# A Minibinder Against a DUF3024 Family Protein

A loop phenylalanine marked this site on a DUF3024 family protein, alongside a strand-borne tryptophan and a proline on a short helical stretch. Against this surface sat a 94-residue minibinder. However plausible, the structures and binding effects described here were computed, never measured.

Target sequence: MAATGLPELDVARVVKYCASRVPDRLRHEIRVECDIAPRHVTICECRPPWREDLGPEWTRFPIARLYYTKKTGLWTLYWRDRHLKFHRYQFLDPSPHIQDLLDHIESSGDPIFWG

Starting binder: SEARKKKKELKKEIDEGDYIEAMETIVELYEVMEEEGYSKKDLKKFKKIVKKLLKQPLKSPKTGKLKSDEELAESPEFREVMEEMREFVEKVLQ

Computed backbone of the complex, before any changes:
């Protein structure tokens, strides 16, 4: 197993969120997946290529990044601007509870995530 | 400055009823103002207004999806908070 330094239960919660985000009937046109890295998890919206000559790869559009700070035990929410740069999300404080971040991504209505 | 550019963008979006775009611009404007060194007092007030905006019912209870610009415009409370933001940025980004 690759040593990420991330709490395994928290990562599992993000994977579960991503897997549940799209009903099975829609998985041919949209999926939500997470990319796991040593200090963060990135939630991506994935869509199939719209033309066959563009190859079989789905696009992966990052919508949120969850950074873990081992020293504090806190998760920090980041958002991505139009230039593909991530910024700390200023409207939700870091939390030891990953679910607080997932709840905000899903339910806040802030359009920078799902808008 | 970039902050004043974003202020002009925000005013146009609010004037045109492009409320989803306006909310995106508001979040971007906060970052630019912080980078440009606006006071902690002004940034705290900006953040307070954003949190008030995020407490509005932004998602349709029937669909669970984000309300359209037209649906948002139907809420006097939403429009009031958006006007509060416009007045704030006009004052601070003069």
């Amino acid at each position: 197993m690759a040593a990420t330094g991330l709490p395994e239960l928290d990562v599992a919660r993000v994977v579960k969120y991503c897997a549940s985000r799209v009903p099975d009937r829609l998985r041919h046109e949209i999926r939500v997946e997470c990319d796991i890295a040593p200090r963060h998890v990135t939630i991506c919206e994935c869509r199939p290529p719209w033309r066959e000559d563009l190859g079989p790869e789905w696009t992966r559009f990052p919508i949120a990044r969850l950074y873990y700070t081992k020293k504090t035990g806190l998760w920090t929410l980041y958002w991505r601007d139009r230039h593909l740069k991530f910024h700390r999300y200023q409207f939700l404080d870091p939390s030891p509870h990953i679910q607080d971040l997932l709840d905000h991504i899903e339910s806040s209505g802030d359009p920078i995530f799902w808008g | 400055s970039e902050a004043r550019k974003k202020k002009k963008e925000l005013k146009k979006e609010i004037d045109e009823g492009d409320y989803i775009e306006a909310m995106e611009t508001i979040v971007e404007l906060y970052e630019v103002m912080e980078e440009e060194g606006y006071s902690k007092k002004d940034l705290k007030k900006f953040k307070k207004i954003v949190k008030k905006l995020l407490k509005q019912p932004l998602k349709s209870p029937k669909t669970g999806k984000l309300k359209s610009d037209e649906e948002l415009a139907e809420s006097p409370e939403f429009r009031e908070v958006m006007e509060e933001m416009r007045e704030f940025v006009e004052k601070v980004l003069q």

A script chose the changes, all in the binder, and each variant was compared with the working design, the best one so far.

## The aromatic patch and its surroundings

For this binder, K to A at position 6 with Y to W at position 30 was predicted to hinder binding severely. K6, in the first helix, had lain near the like charge of target R82, while Y30, in the second, rested against target Q90 and F91. The variant could not be placed reliably. Tryptophan may have been too bulky, but the two changes could not be separated.

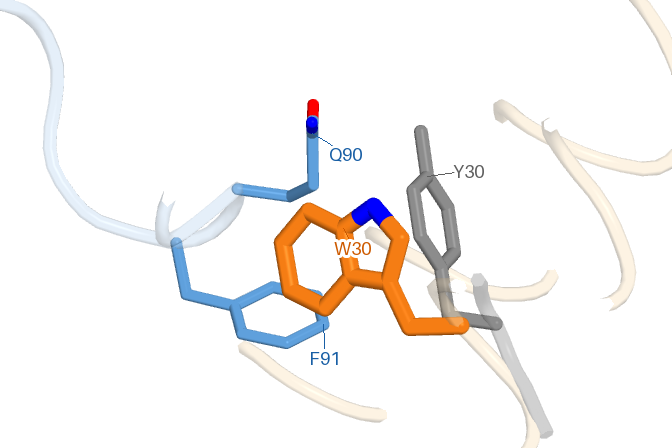
Y to W at position 30, laid onto the earlier design's pose near target Q90 and F91, with the old side chain gray, the new one orange and target residues blue. Here and below, any dashes link polar atoms that lie close in one sampled model; the text goes by what most predictions agree on, which may be fewer bonds.

The binder bearing E to V at position 31 was modelled to engage the target far more tightly, and became the working design. Both side chains met target W79 and H87 from the second helix. Valine probably covered these rings without the cost of stripping water from a carboxylate.

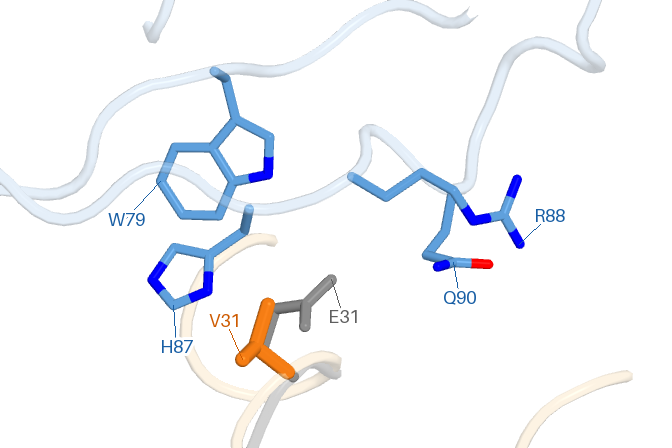
E to V at position 31, with target W79, H87, R88 and Q90.

The variant with T to W at position 25 and L to S at position 58 was expected to lose affinity. Position 25 gained a contact with target R82, which also formed salt bridges with binder E21 and E24. In the loop after the third helix, however, serine only grazed target G109, where leucine had rested, and binder K59 lost that contact too. Looser loop packing may have outweighed the gains.

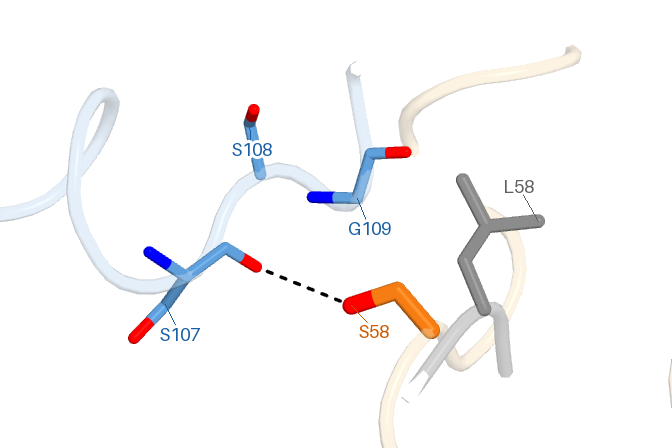
L to S at position 58, with target S107, S108 and G109.

For K to E at position 44, computation gave essentially unaltered binding. Neither side chain made steady contact from this third-helix position, which probably explained the indifference to charge reversal. K44 stayed.

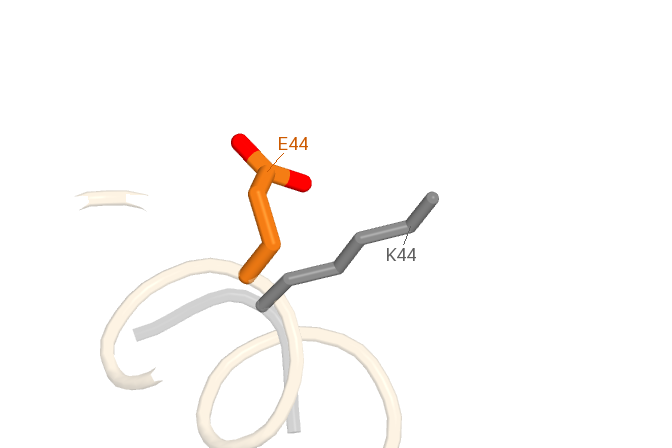
K to E at position 44, with no target residue close enough to draw.

When L to M at position 54 was assessed, predicted binding was far weaker than the working design's. L54 had lain against target D110 from the third helix, and the variant had no dependable binding arrangement. Methionine is also hydrophobic, so leucine's shorter, branched shape may have mattered.

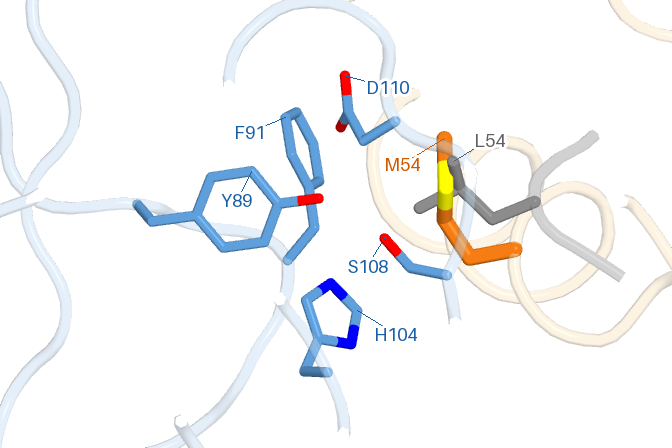
L to M at position 54, with target Y89, F91, H104, S108 and D110.

V to L at position 31, together with E to N at position 35, appeared in the model to impair binding. Leucine still met target W79 and H87, but position 35 lost its faint contact with target K85 and H87. Elsewhere, binder E24 gained target I112 while binder K51 left target F91. Either the larger side chain or the lost charge could have been responsible.

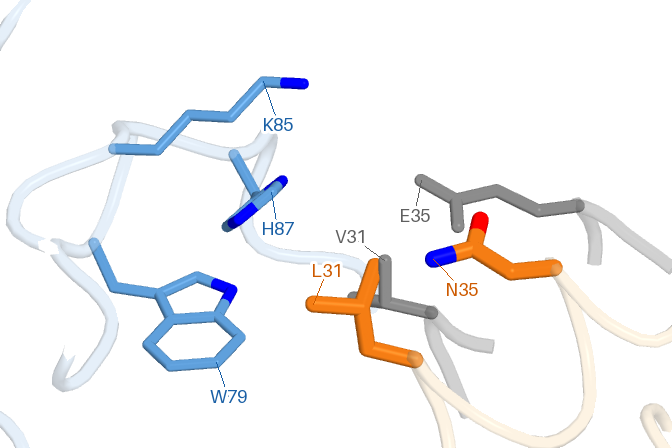
V to L at position 31 and E to N at position 35, with target W79, K85 and H87.

E to V at position 24 with E to R at position 28 hindered predicted binding. Position 24 kept its contact with target P111. R28 lay against target W79 and R82, replacing a salt bridge to R82 with two neighbouring positive charges. That repulsion was the likelier cause, though it was not tested alone.

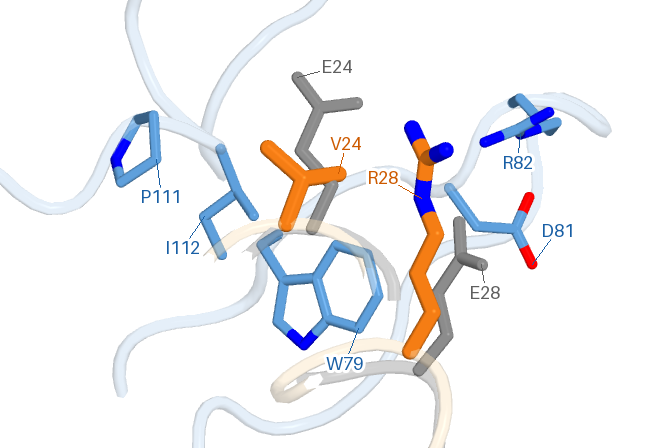
E to V at position 24 and E to R at position 28, with target W79, R82, P111 and I112.

## The binder's loop

With K to H at position 59, the binder was predicted to engage the target less tightly. Lysine had hydrogen-bonded to the backbone of target E106 and rested on G109, whereas histidine touched only S107. It apparently gave up both interactions with little in return.

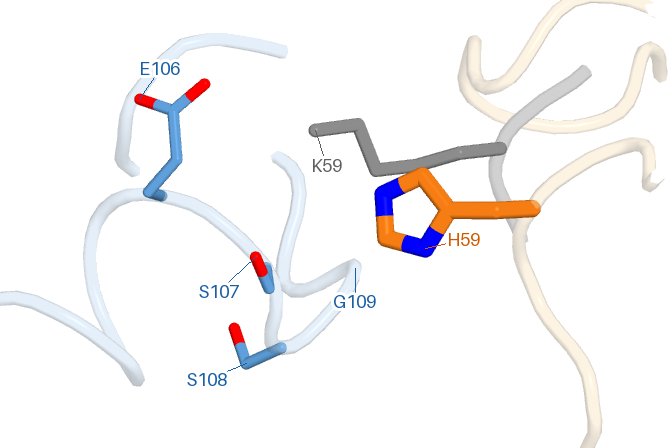
K to H at position 59, with target E106, S107, S108 and G109.

The variant with L to F at position 58 was expected to lose much affinity. Phenylalanine still met target G109, and binder L54 gained target F91, but binder K59 and L66 both left G109, and the hydrogen bond to target E106 disappeared. Glycine allows a close approach to the backbone, and the rigid ring may have propped the loop away.

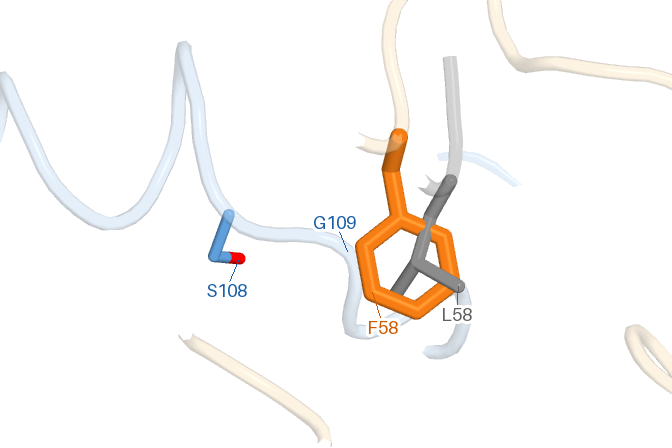
L to F at position 58, with target S108 and G109.

Calculations on K to I at position 59 with K to G at position 65 gave tighter binding, and both changes entered the working design. Isoleucine gave up the hydrogen bond but kept target G109 and reached W114. Position 65, previously without steady contact, brushed W114, and binder L66 settled against it too. Burial of this tryptophan plausibly repaid the lost bond.

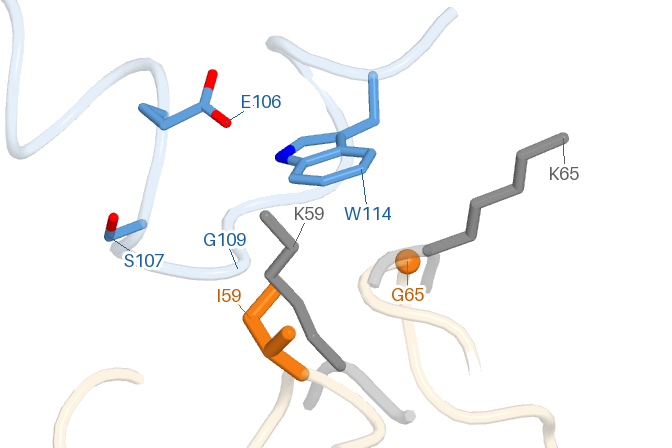
K to I at position 59 and K to G at position 65, with target E106, S107, G109 and W114.

## The core and rim of the helical face

For V to H at position 27, modelled binding was stronger than the working design's, and the change was kept. From the second helix, histidine retained valine's contacts with target W79, F91 and I112 and added a hydrogen bond to D110. Binder L54 gained target F91, while binder E24 loosened from target P111. A ring able both to pack and to donate a hydrogen bond seemed to suit this mixed pocket.

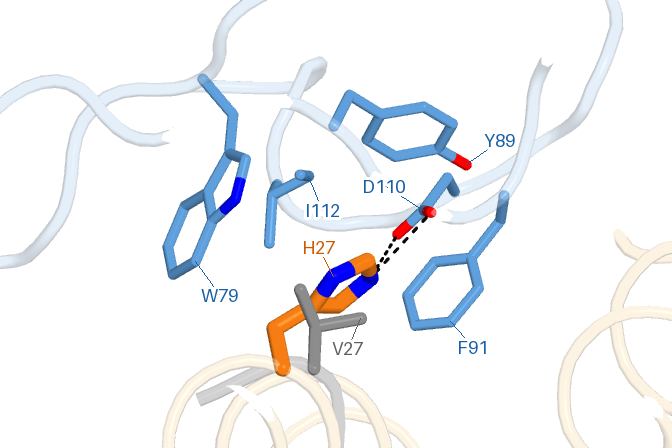
V to H at position 27, with target W79, Y89, F91, D110 and I112.

Y to V at position 30 appeared to have no real effect on predicted binding, and was not adopted. Valine kept target Q90 but lost F91, and binder V31 and K47 lost contact with target W79 and Q90, respectively. New hydrogen bonds, from binder T25 to target R82 and binder E34 to target Q90, may have compensated.

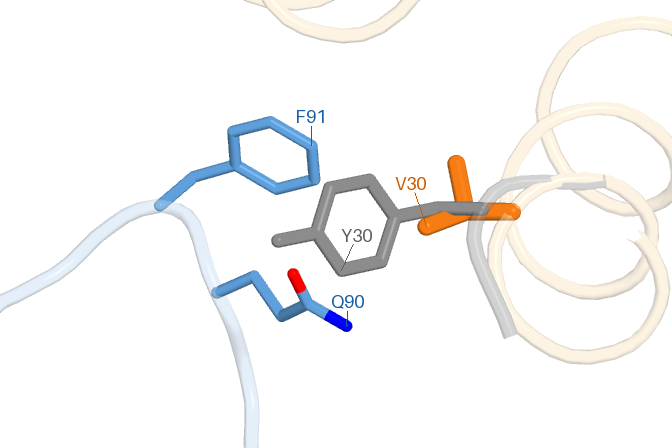
Y to V at position 30, with target Q90 and F91.

For this binder, E to Q at position 9 was computed to be binding-neutral, so E9 remained. Both side chains only skimmed target R82 from the first helix, suggesting that this charge contributed little. Again binder T25 gained a hydrogen bond to R82 while binder V31 left target W79.

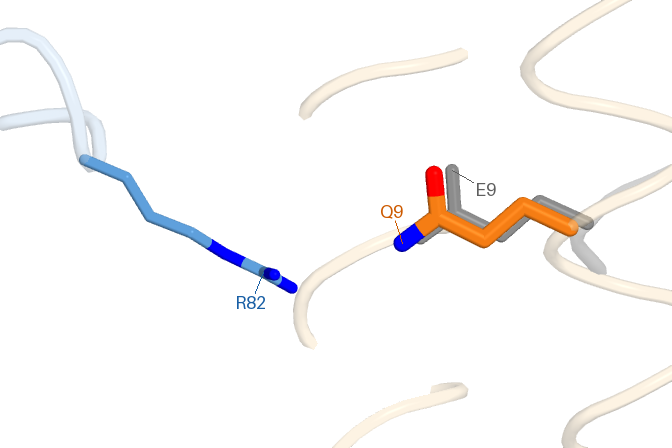
E to Q at position 9, with target R82.

The binder bearing K to L at position 47 was predicted to hold the target less tightly. Leucine preserved this third-helix position's packing with target Q90 and F91 but could not make lysine's hydrogen bond to Q90. Binder K51 also left F91. Lysine's pairing of a hydrocarbon stem with a polar tip probably fitted better.

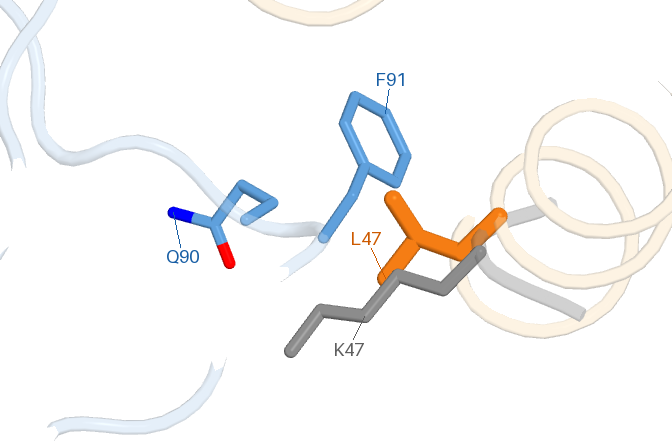
K to L at position 47, with target Q90 and F91.

The variant with E to L at position 24 was expected to keep about the same affinity, and was set aside. Leucine rested against target P111 and I112, which glutamate had only grazed. The contacts did not explain why closer packing brought no gain.

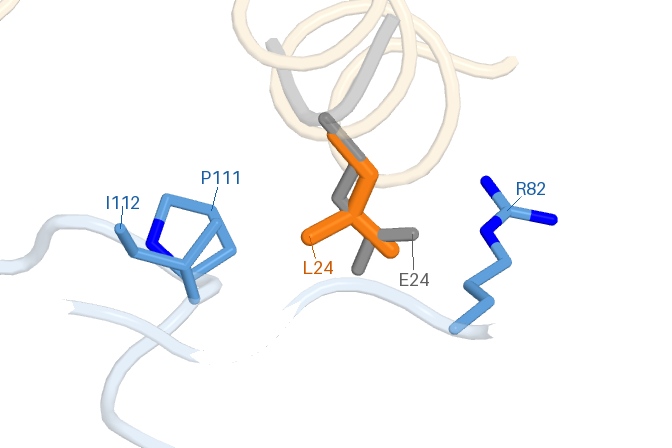
E to L at position 24, with target R82, P111 and I112.

## The P111 to W114 stretch and the adjoining pocket

Computation on G to E at position 65 showed binding about unchanged, and G65 stayed. Both residues lightly touched target W114, and binder I59 gained target S107. Glycine itself thus seemed inessential to the earlier paired gain, which more likely came from I59 or the removal of K65.

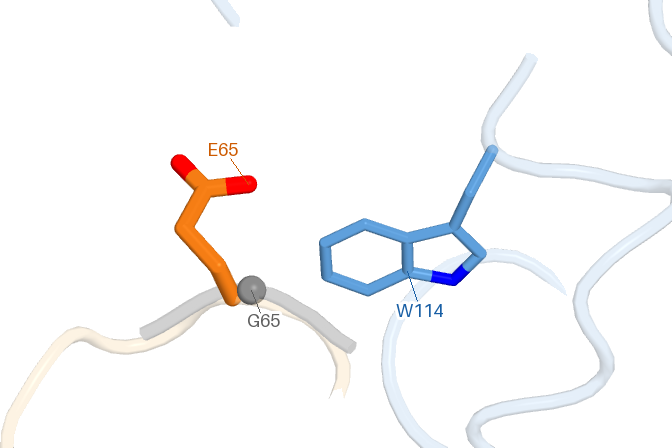
G to E at position 65, with target W114.

When I to P at position 20 and H to K at position 27 were assessed together, predicted binding was far weaker, and no reliable complex emerged. I20 had lain against target P111, and H27 had filled the pocket beside target D110. Proline might have disturbed the second helix, or lysine might have been costly to bury among aromatic rings.

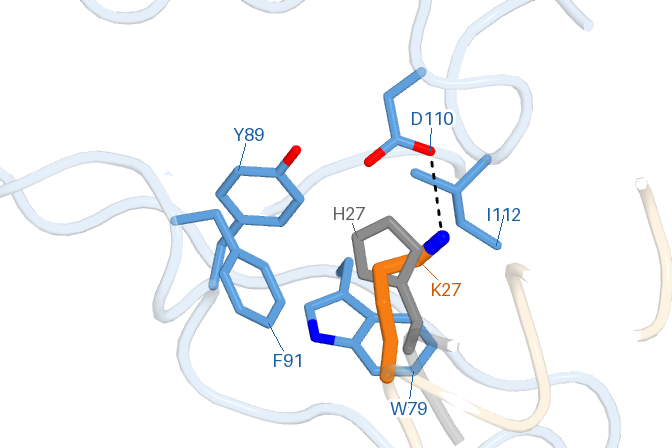
H to K at position 27, with target W79, Y89, F91, D110 and I112.

## The whole interface

The best design carried V to H at position 27, E to V at position 31, K to I at position 59 and K to G at position 65. Its interface was modelled with confidence, and its predicted binding far exceeded that of the start.

Final binder: SEARKKKKELKKEIDEGDYIEAMETIHELYVVMEEEGYSKKDLKKFKKIVKKLLKQPLISPKTGGLKSDEELAESPEFREVMEEMREFVEKVLQ

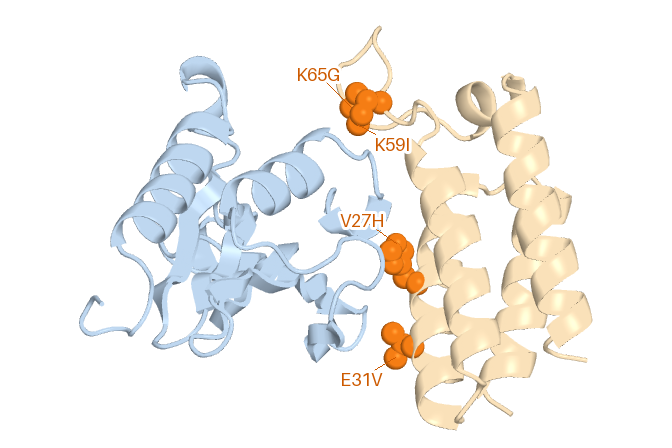
The final complex, with the target pale blue, the binder pale orange and side chains that differ from the start as orange spheres.

The predictions favored a small hydrophobic residue at binder position 31 against target W79 and H87, and histidine at 27 between the aromatic rings and target D110. Around target F91, they favored lysine at 47, bonded to target Q90, and leucine at 54. In the loop, L58, I59 and L66 together covered target G109 and W114. Binder I20 and M23 rested on target P111, and an acid at 28 complemented target R82.

Positions 9, 24, 30, 44 and 65 each tolerated a single change. The predictions argued against methionine at 54, phenylalanine at 58, histidine at 59 and leucine at 47. From paired changes only, they also cautioned against proline at 20, lysine at 27, arginine at 28, tryptophan at 30, leucine at 31 and serine at 58.